A minibinder against a bacterial IrrE-like protein

The target was a bacterial IrrE N-terminal-like domain-containing protein, possibly represented here by just one domain. Its binding site centred on β-strands with exposed hydrophobic side chains, bordered by loops and several positively charged residues.

Target sequence: MNLNKVIKEIEHLNCKVIILKDLSTKGRYVLAKNKHFIFLRADTSEIEKINVLLHEKHHLINDDCNNSLSQIDTFKEHIENTSEKGRILDFMSLVNSEYPIDDSFNYQNYLKNADIPSKYENYVKEIATQFYNENKKNNTI

Starting binder, 84 residues: QSEEGLGPEERRELRRRQRRERKRDAEMMAAAIVRVLVERGEDVSELVRSTRIRSDYPEDLEWLREALFKLYLEVRLLRKLLGQ

This is the structural model for those sequences.
Amino acid sequence: MNLNKVIKEIEHLNCKVIILKDLSTKGRYVLAKNKHFIFLRADTSEIEKINVLLHEKHHLINDDCNNSLSQIDTFKEHIENTSEKGRILDFMSLVNSEYPIDDSFNYQNYLKNADIPSKYENYVKEIATQFYNENKKNNTI
Amino acid sequence: QSEEGLGPEERRELRRRQRRERKRDAEMMAAAIVRVLVERGEDVSELVRSTRIRSDYPEDLEWLREALFKLYLEVRLLRKLLGQ
């Protein structure tokens, strides 16, 4: 897992990643004209920075901030939920590529260690099951 | 910071502090954006007048636009003083 690689991928999407010292949140996102800006707080870990970048990547792909419905609270919550699921999937994909998911996978420990809210527990189980089945099919476990 | 267990006055103070923090964030972000655009030789005036500014916290848009406008005026003033 490599922060610089993730940054390079993001910056190919007409996006600039900027590290700020005293940001009050771990990450922020701004669309200005046609260019995307993702801001990372400097005092976060590499894993935290990667999670912010993966979350914001889905906003870029979905063009969420240009959506006129993004101003409605219920739709804003849907947009954030969709981006979190994308982050979770991408992060689990990276984990699975290094340590293929097998019978020993512990959903509760994973949720805690990956800083994933409990409301996504069923989603994590679904993803883990898909990777497990693929790993068995491909004989990587 | 959670609002759980806080009285009404404490909650109002927390919200005021959070609002100040978000405003400061908007000012820092605007400065960083302008710096990037200037370094690339891009026209900051188009950004200031653009209706295509969006944020993950849309309630901060007024502060972002205000910060960008102030920085644009500073750049323009400096150019006038330097004879450009």

Initially, the binder's first helix laid Met29 and Ile33 against target Val30 and Phe39, while its Asp25 hydrogen-bonded to target Ser24. A short binder strand and the following loop paired with the target's backbone, then led into a second helix. All structures and binding effects described here were predicted rather than measured, so they may be mistaken. Each design was made from, and compared with, the parent sequence, meaning the best one up to that point.

1. E21Q, I33M and R52Y left predicted binding about the same, so the starting binder remained the parent. In the first helix, Gln21 still touched target Ser24, and Met33 covered the same hydrophobic residues as isoleucine had. On the binder strand, Tyr52 kept the backbone hydrogen bond to target Lys33, added contact with target Leu31, and exchanged a hydrogen bond to target Asn34 for one to Asn66.

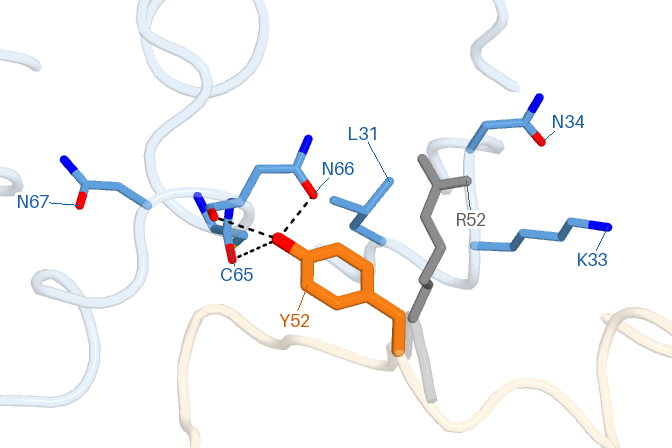
R52Y is shown with the old side chain in gray, the new one in orange, and target residues including Leu31, Lys33, Asn34 and Asn66 in blue. Each close-up shows one of several predicted models, with close polar atoms joined by dashes; the description keeps to bonds found in a majority of the models.

2. Predicted affinity rose with V36Y, E46D and E66L, and all were carried forward. Tyr36 in the first helix kept valine's contacts with target Lys16 and Phe37 and also reached Lys35, while Asp46 in the loop preserved a salt bridge to target Lys33. In the second helix, Glu66 had lacked a steady partner, whereas Leu66 met target Phe91, Leu94 and Val95. Covering more nonpolar surface probably helped, but the binder also shifted, and no substitution could be credited alone.

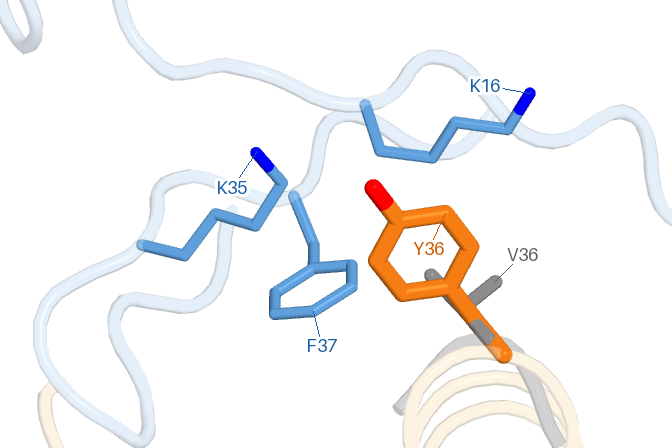
V36Y is shown beside target Lys16, Lys35 and Phe37.

3. The combination of E21T, Y36W and Y57G made no clear difference to predicted binding and was not kept. Binder residue 21 still only grazed target Ser24, and Trp36 had the same partners as tyrosine, suggesting that either aromatic ring suited that spot. Gly57 gave up a loop contact with target Arg28, and the binder moved without an apparent net cost.

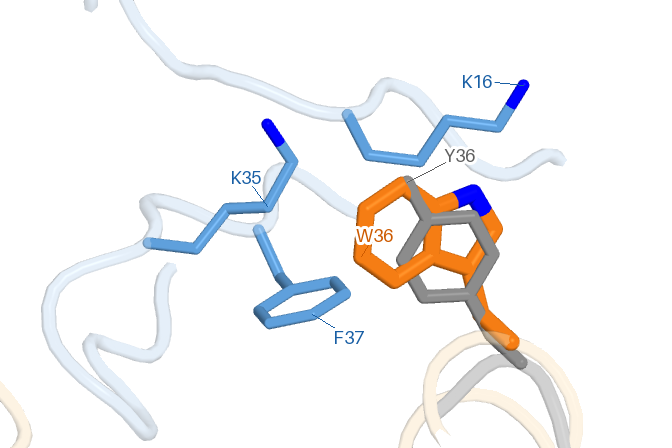
Y36W appears with target Lys16, Lys35 and Phe37.

4. D25K, D46Y and L66N brought a large predicted loss. The binder could not be placed reliably, so only the parent's contacts offered clues. The substitutions removed the aspartate bonded to target Ser24, the salt bridge to target Lys33, and the leucine against target Phe91, Leu94 and Val95. Binder Lys25 may also have been repelled by nearby target Arg28.

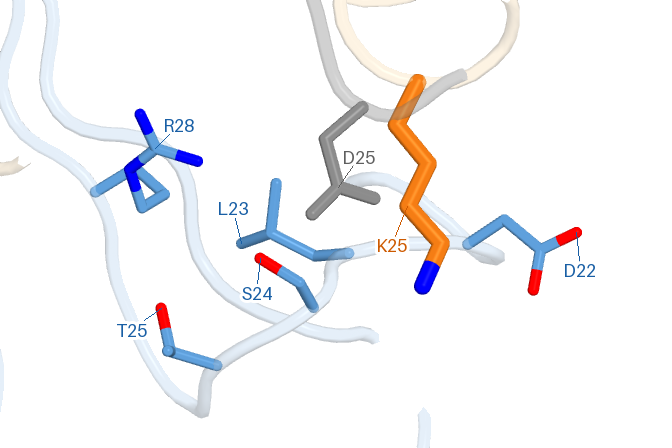
D25K is shown near target Asp22, Leu23, Ser24 and Arg28.

5. Predicted binding was weaker with D43Y, D46Q and L73T. In the binder loop, Tyr43 lost a backbone hydrogen bond to target Lys33, and Gln46 replaced the salt bridge to that lysine with a hydrogen bond. Binder residue 73 had no lasting contact before or after. A looser hold around target Lys33 was one possible cause, since binder Leu37 and Leu47 also lost touch with it.

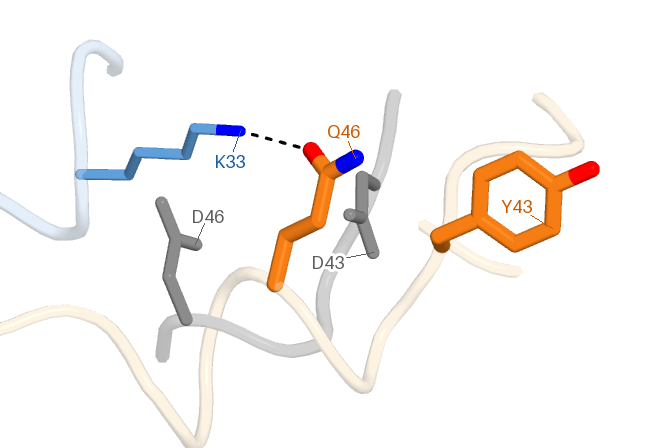
D46Q and D43Y are drawn with target Lys33.

6. With R49H, S55A and L73K, predicted affinity held level, and the parent sequence was retained. In the binder's loops, His49 traded a salt bridge with target Asp115 for hydrogen bonds to target Arg87 and the Ala114 backbone, while Ala55 lost serine's hydrogen bond to target Arg28. Binder Lys73, like leucine, found no steady partner. The gains and losses may have offset each other.

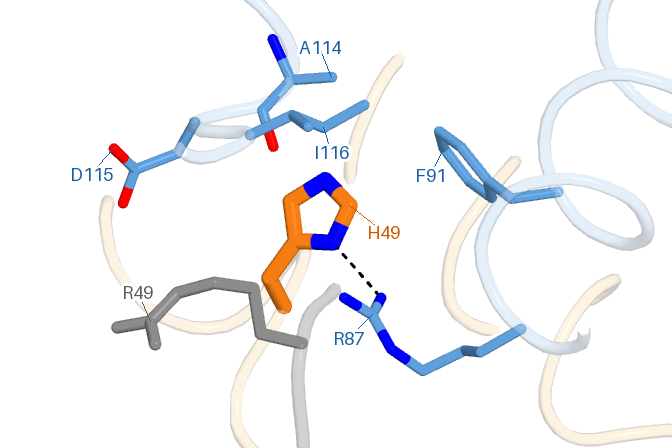
R49H is shown among target Arg87, Ala114, Asp115 and Ile116.

7. D46W alone left predicted binding essentially unchanged and was set aside. The tryptophan lay against target Ala32 and Lys33, where aspartate had formed a salt bridge to the lysine. That charge pair therefore seemed replaceable, perhaps because a broad ring can rest on the hydrocarbon part of a lysine side chain.

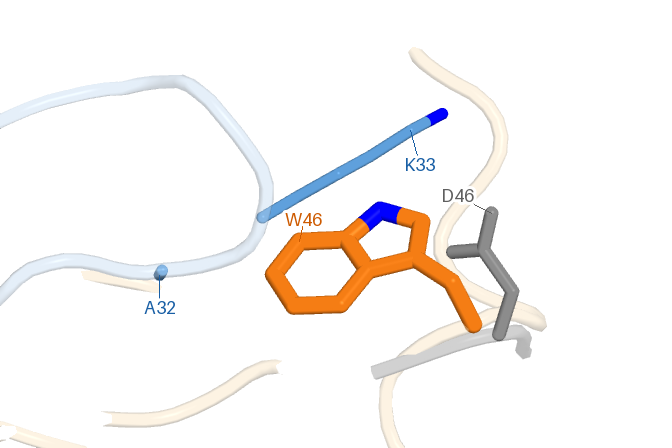
D46W appears beside target Ala32 and Lys33.

8. Predicted affinity fell sharply with E21Y, Y36Q and E42Y, and no dependable model of the complex emerged. In the parent, Glu21 and Glu42 had only brushed the target, whereas Tyr36 had rested on target Lys16, Lys35 and Phe37. Losing that ring was a plausible cause, although the new tyrosines could also have interfered.

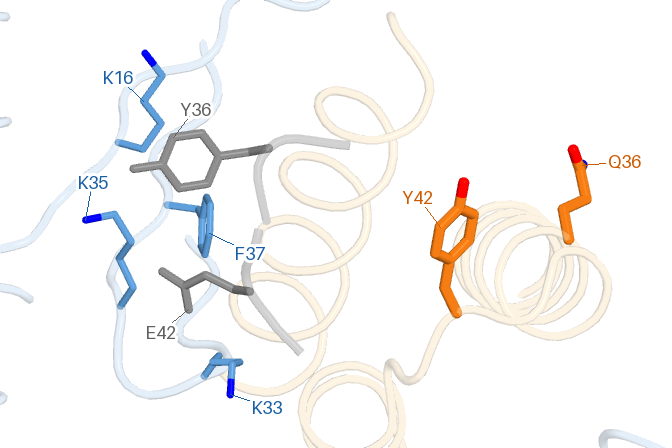
E42Y and Y36Q are shown with target Lys16, Lys33, Lys35 and Phe37.

9. A32E, D43M and R54M produced a predicted loss. Binder Glu32 brought a charge against hydrophobic target Ile18 and Leu20, where alanine had touched only Ile18. Binder Met43 lost the backbone hydrogen bond to target Lys33, and the salt bridge from binder Asp46 disappeared too. Because binder Met54 preserved arginine's contacts with target Leu31, the other substitutions seemed likelier causes.

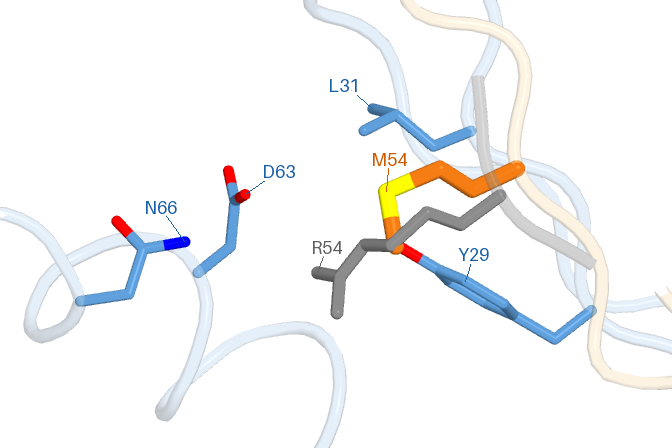
R54M is drawn near target Tyr29, Leu31, Asp63 and Asn66.

10. On its own, R49Y gave neither a predicted gain nor a loss and was not adopted. The tyrosine still touched target Asp115 but could not form arginine's salt bridge, and it hydrogen-bonded to the backbone of target Ala114 instead. As with histidine in design 6, this loop position appeared not to need the charge pair.

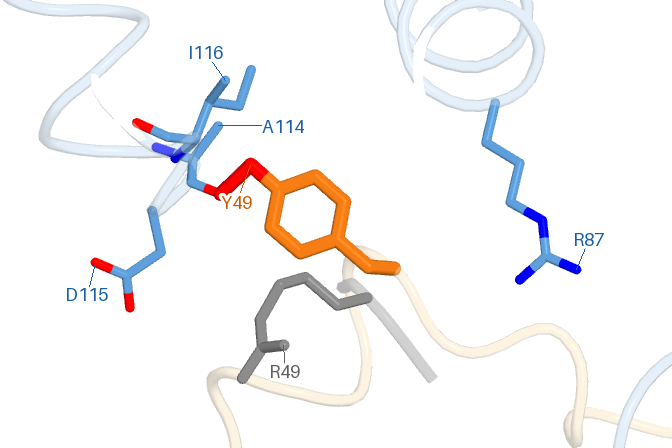
R49Y is shown with target Arg87, Ala114, Asp115 and Ile116.

11. Predicted binding was stronger with F69Q, which entered the parent sequence. Phe69 in the second helix had contacted target Phe91, Val95, Tyr110 and Ala114, yet glutamine made no steady contact, so the local chemistry did not explain the result. The binder settled differently, with its Ser50 and Arg52 bonding to the target backbone at Lys33 and Leu31, and its Ile53 meeting target Val30. The benefit may have come from this rearrangement.

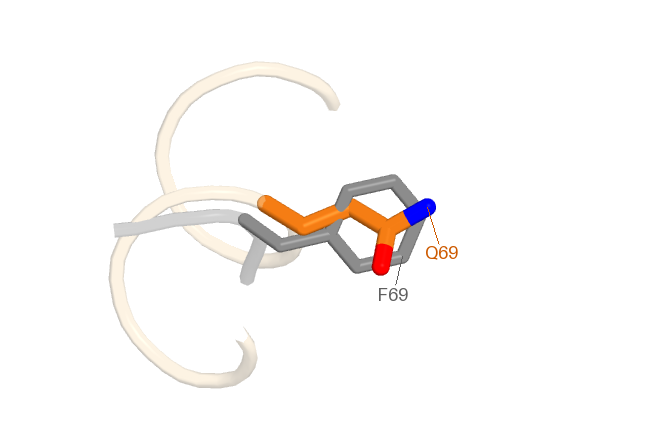
F69Q is shown with no target residue near enough to draw.

12. T51L and R52M had little effect on predicted affinity, and neither was kept. On the binder strand, Leu51 rested on target Ala32, which threonine had only skimmed. Binder Met52 retained arginine's contacts with target Leu31 and Cys65 and added Asn66. Its backbone hydrogen bond to target Leu31 also survived, consistent with strand pairing mattering more here than side-chain identity.

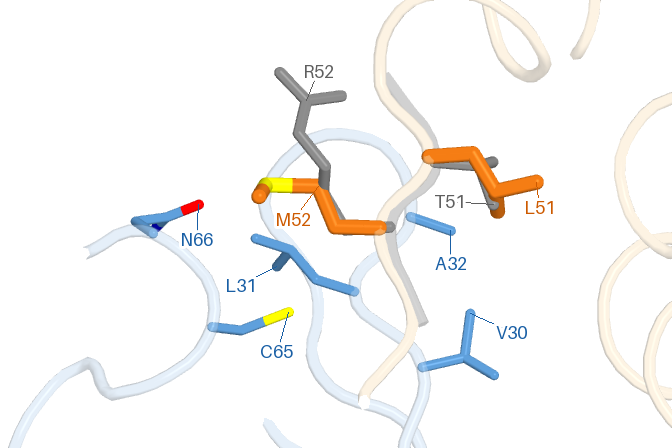
R52M and T51L appear with target Val30, Leu31, Ala32, Cys65 and Asn66.

13. A32L together with L47Y weakened predicted binding. Binder Leu32 reached beyond target Ile18 to Leu20 and Phe39, and Tyr47 in the binder loop added target Lys33 to its contacts. However, the binder shifted, and its Asp43, Ser50 and Arg52 lost their hydrogen bonds to the target. The extra bulk may have bought local contact at the expense of the wider fit.

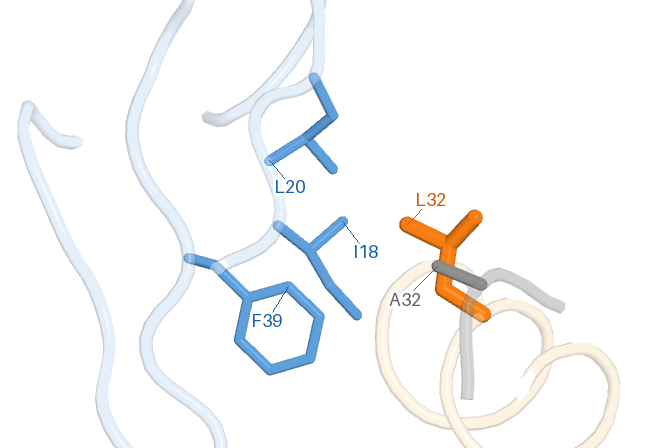
A32L is drawn beside target Ile18, Leu20 and Phe39.

14. A large predicted loss followed M29Q and R54N, leaving the binder's placement uncertain. In the parent, Met29 had lain across target Arg28, Val30 and Phe39, a largely nonpolar surface probably less suited to glutamine. Binder Arg54 had touched target Tyr29 and His59 and formed a salt bridge with Glu56, which a short, neutral asparagine could not reproduce. Either substitution might have been responsible.

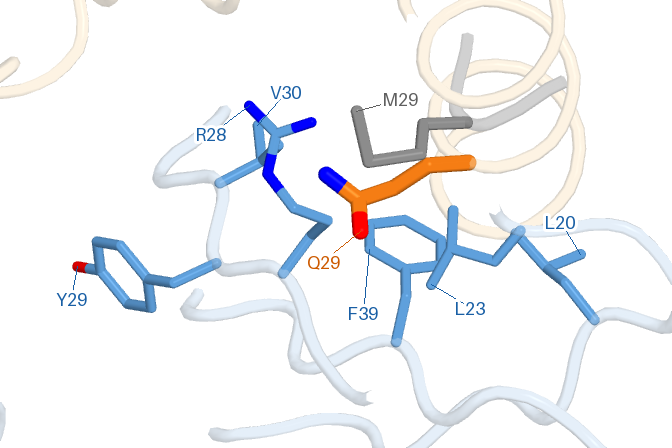
M29Q is shown among target Leu23, Arg28, Val30 and Phe39.

15. Predicted binding stayed about level with E21K, A32Q and R54M, so the parent sequence stood. Binder Lys21 made lighter contact with target Ser24, while binder Gln32 extended to target Leu20 and Phe39, showing that a residue larger than alanine could be accommodated. Binder Met54 lost the salt bridge but kept its backbone pairing with target Tyr29 and added contacts with target Asp64 and Cys65. Length may have mattered more than charge there.

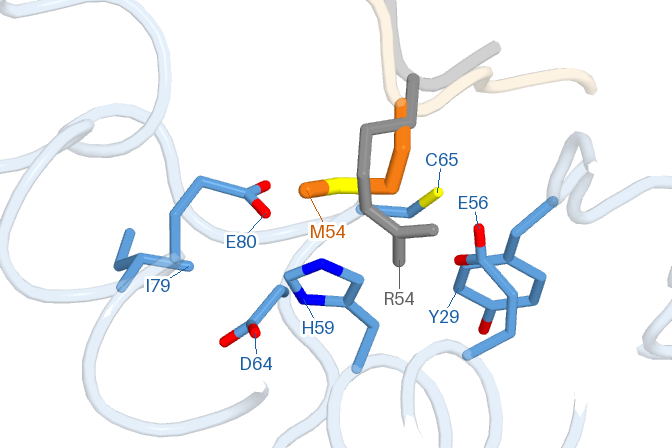
R54M appears with target Tyr29, Glu56, His59, Asp64 and Cys65.

16. D25W, I33W and R54Y made predicted binding much weaker, with no trustworthy bound arrangement. The parent's Asp25 had hydrogen-bonded to target Ser24 and paired with target Arg28, while its Ile33 had fitted against target Val30, Phe37 and Phe39. Binder Arg54 had supplied the salt bridge to target Glu56. The large rings probably disrupted polar contacts or crowded the interface, though their effects could not be separated.

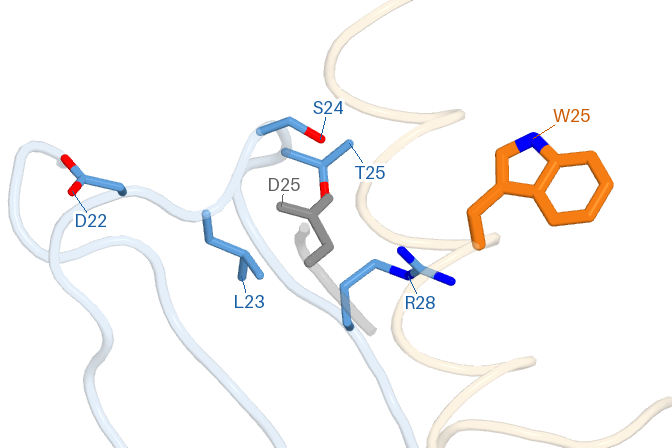
D25W is drawn near target Leu23, Ser24 and Arg28.

17. Predicted affinity fell steeply with D25F, L37D and T51L. Binder Phe25 touched target Asp22, Leu23 and Ser24 but lacked aspartate's hydrogen bonds and salt bridge. Binder Asp37 gained a salt bridge to target Lys33, which binder Leu51 only grazed. The binder also moved, losing its backbone pairing with target Leu31, and the new charge pair evidently did not compensate.

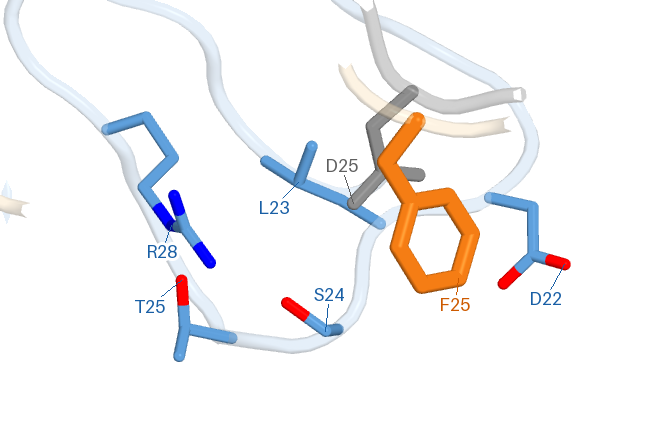
D25F is shown beside target Asp22, Leu23, Ser24 and Arg28.

18. D25F by itself also gave a large predicted loss. The ring lay against target Leu23 and Arg28, but it could neither hydrogen-bond to target Ser24 as aspartate had nor balance the arginine's charge. This design isolated binder position 25 and suggested that its small carboxylate anchored the first helix, in keeping with designs 4, 16 and 17.

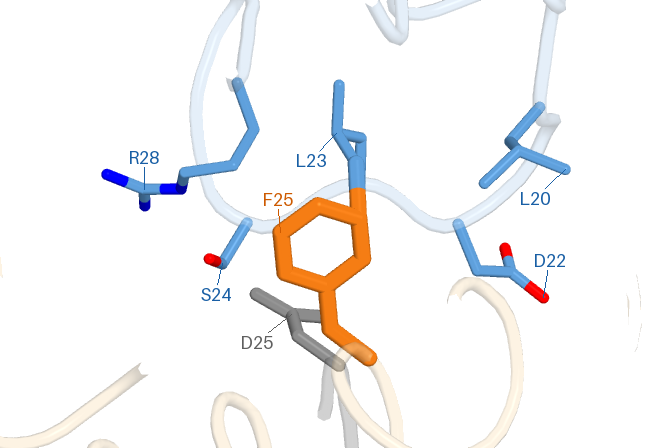
D25F appears with target Leu20, Asp22, Leu23, Ser24 and Arg28.

19. L37F and Q69F yielded a predicted gain, and both were kept. Where Leu37 in the first helix had only brushed target Lys33, the new ring contacted target Ala32, Lys33 and Phe37. The restored binder Phe69 met target Phe91 and Val95, and binder Asp46 regained its salt bridge. Broader hydrophobic contact probably helped, but since removing Phe69 had been favorable in design 11, its own contribution remained unclear.

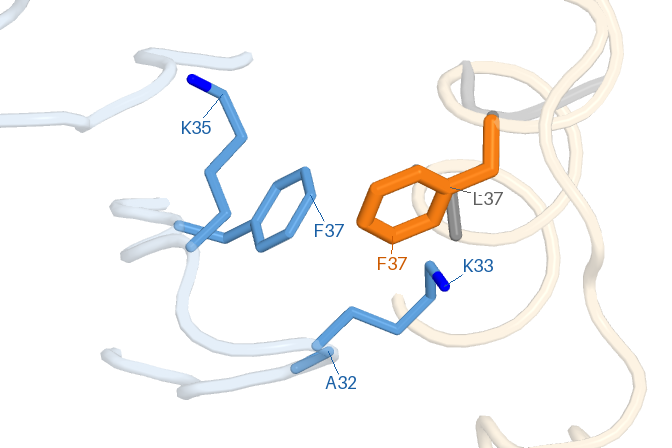
L37F is shown with target Ala32, Lys33, Lys35 and Phe37.

Design 19 was the best overall, with far stronger predicted binding than the start. It carried V36Y, L37F, E46D and E66L, position 69 having returned to phenylalanine.

Final sequence: QSEEGLGPEERRELRRRQRRERKRDAEMMAAAIVRYFVERGEDVSDLVRSTRIRSDYPEDLEWLRLALFKLYLEVRLLRKLLGQ

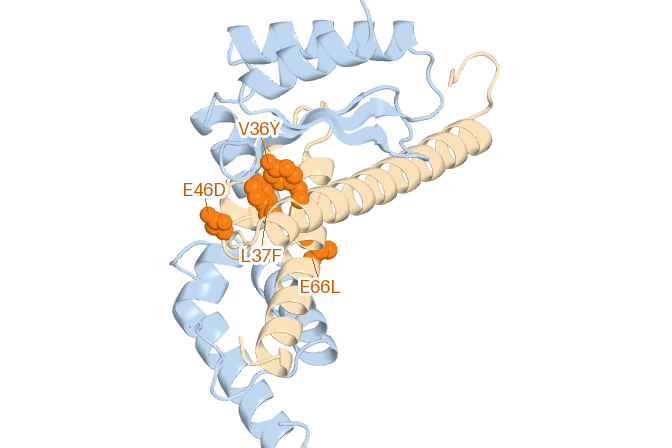
The whole final complex is shown with the target in pale blue, the binder in pale orange, and side chains that differ from the start as orange spheres.

The predictions favored a first helix with aspartate at binder position 25, facing target Ser24 and Arg28, followed by hydrophobic Met29 and Ile33 over the target's strands. They also favored designs with aromatic rings at binder positions 36 and 37, around target Phe37, and leucine at 66, against target Phe91. Of these preferences, only Asp25 was tested alone. Binder residues 52 and 54 supplied backbone pairing and tolerated methionine, while the salt bridges from binder positions 46 and 49 were replaceable.

The predictions argued most clearly against an aromatic or positive residue at binder position 25. Less directly, they disfavored polar amides at binder positions 29, 36 and 66, replacing binder Asp43, and added bulk that cost the loop and strand their hydrogen bonds to the target.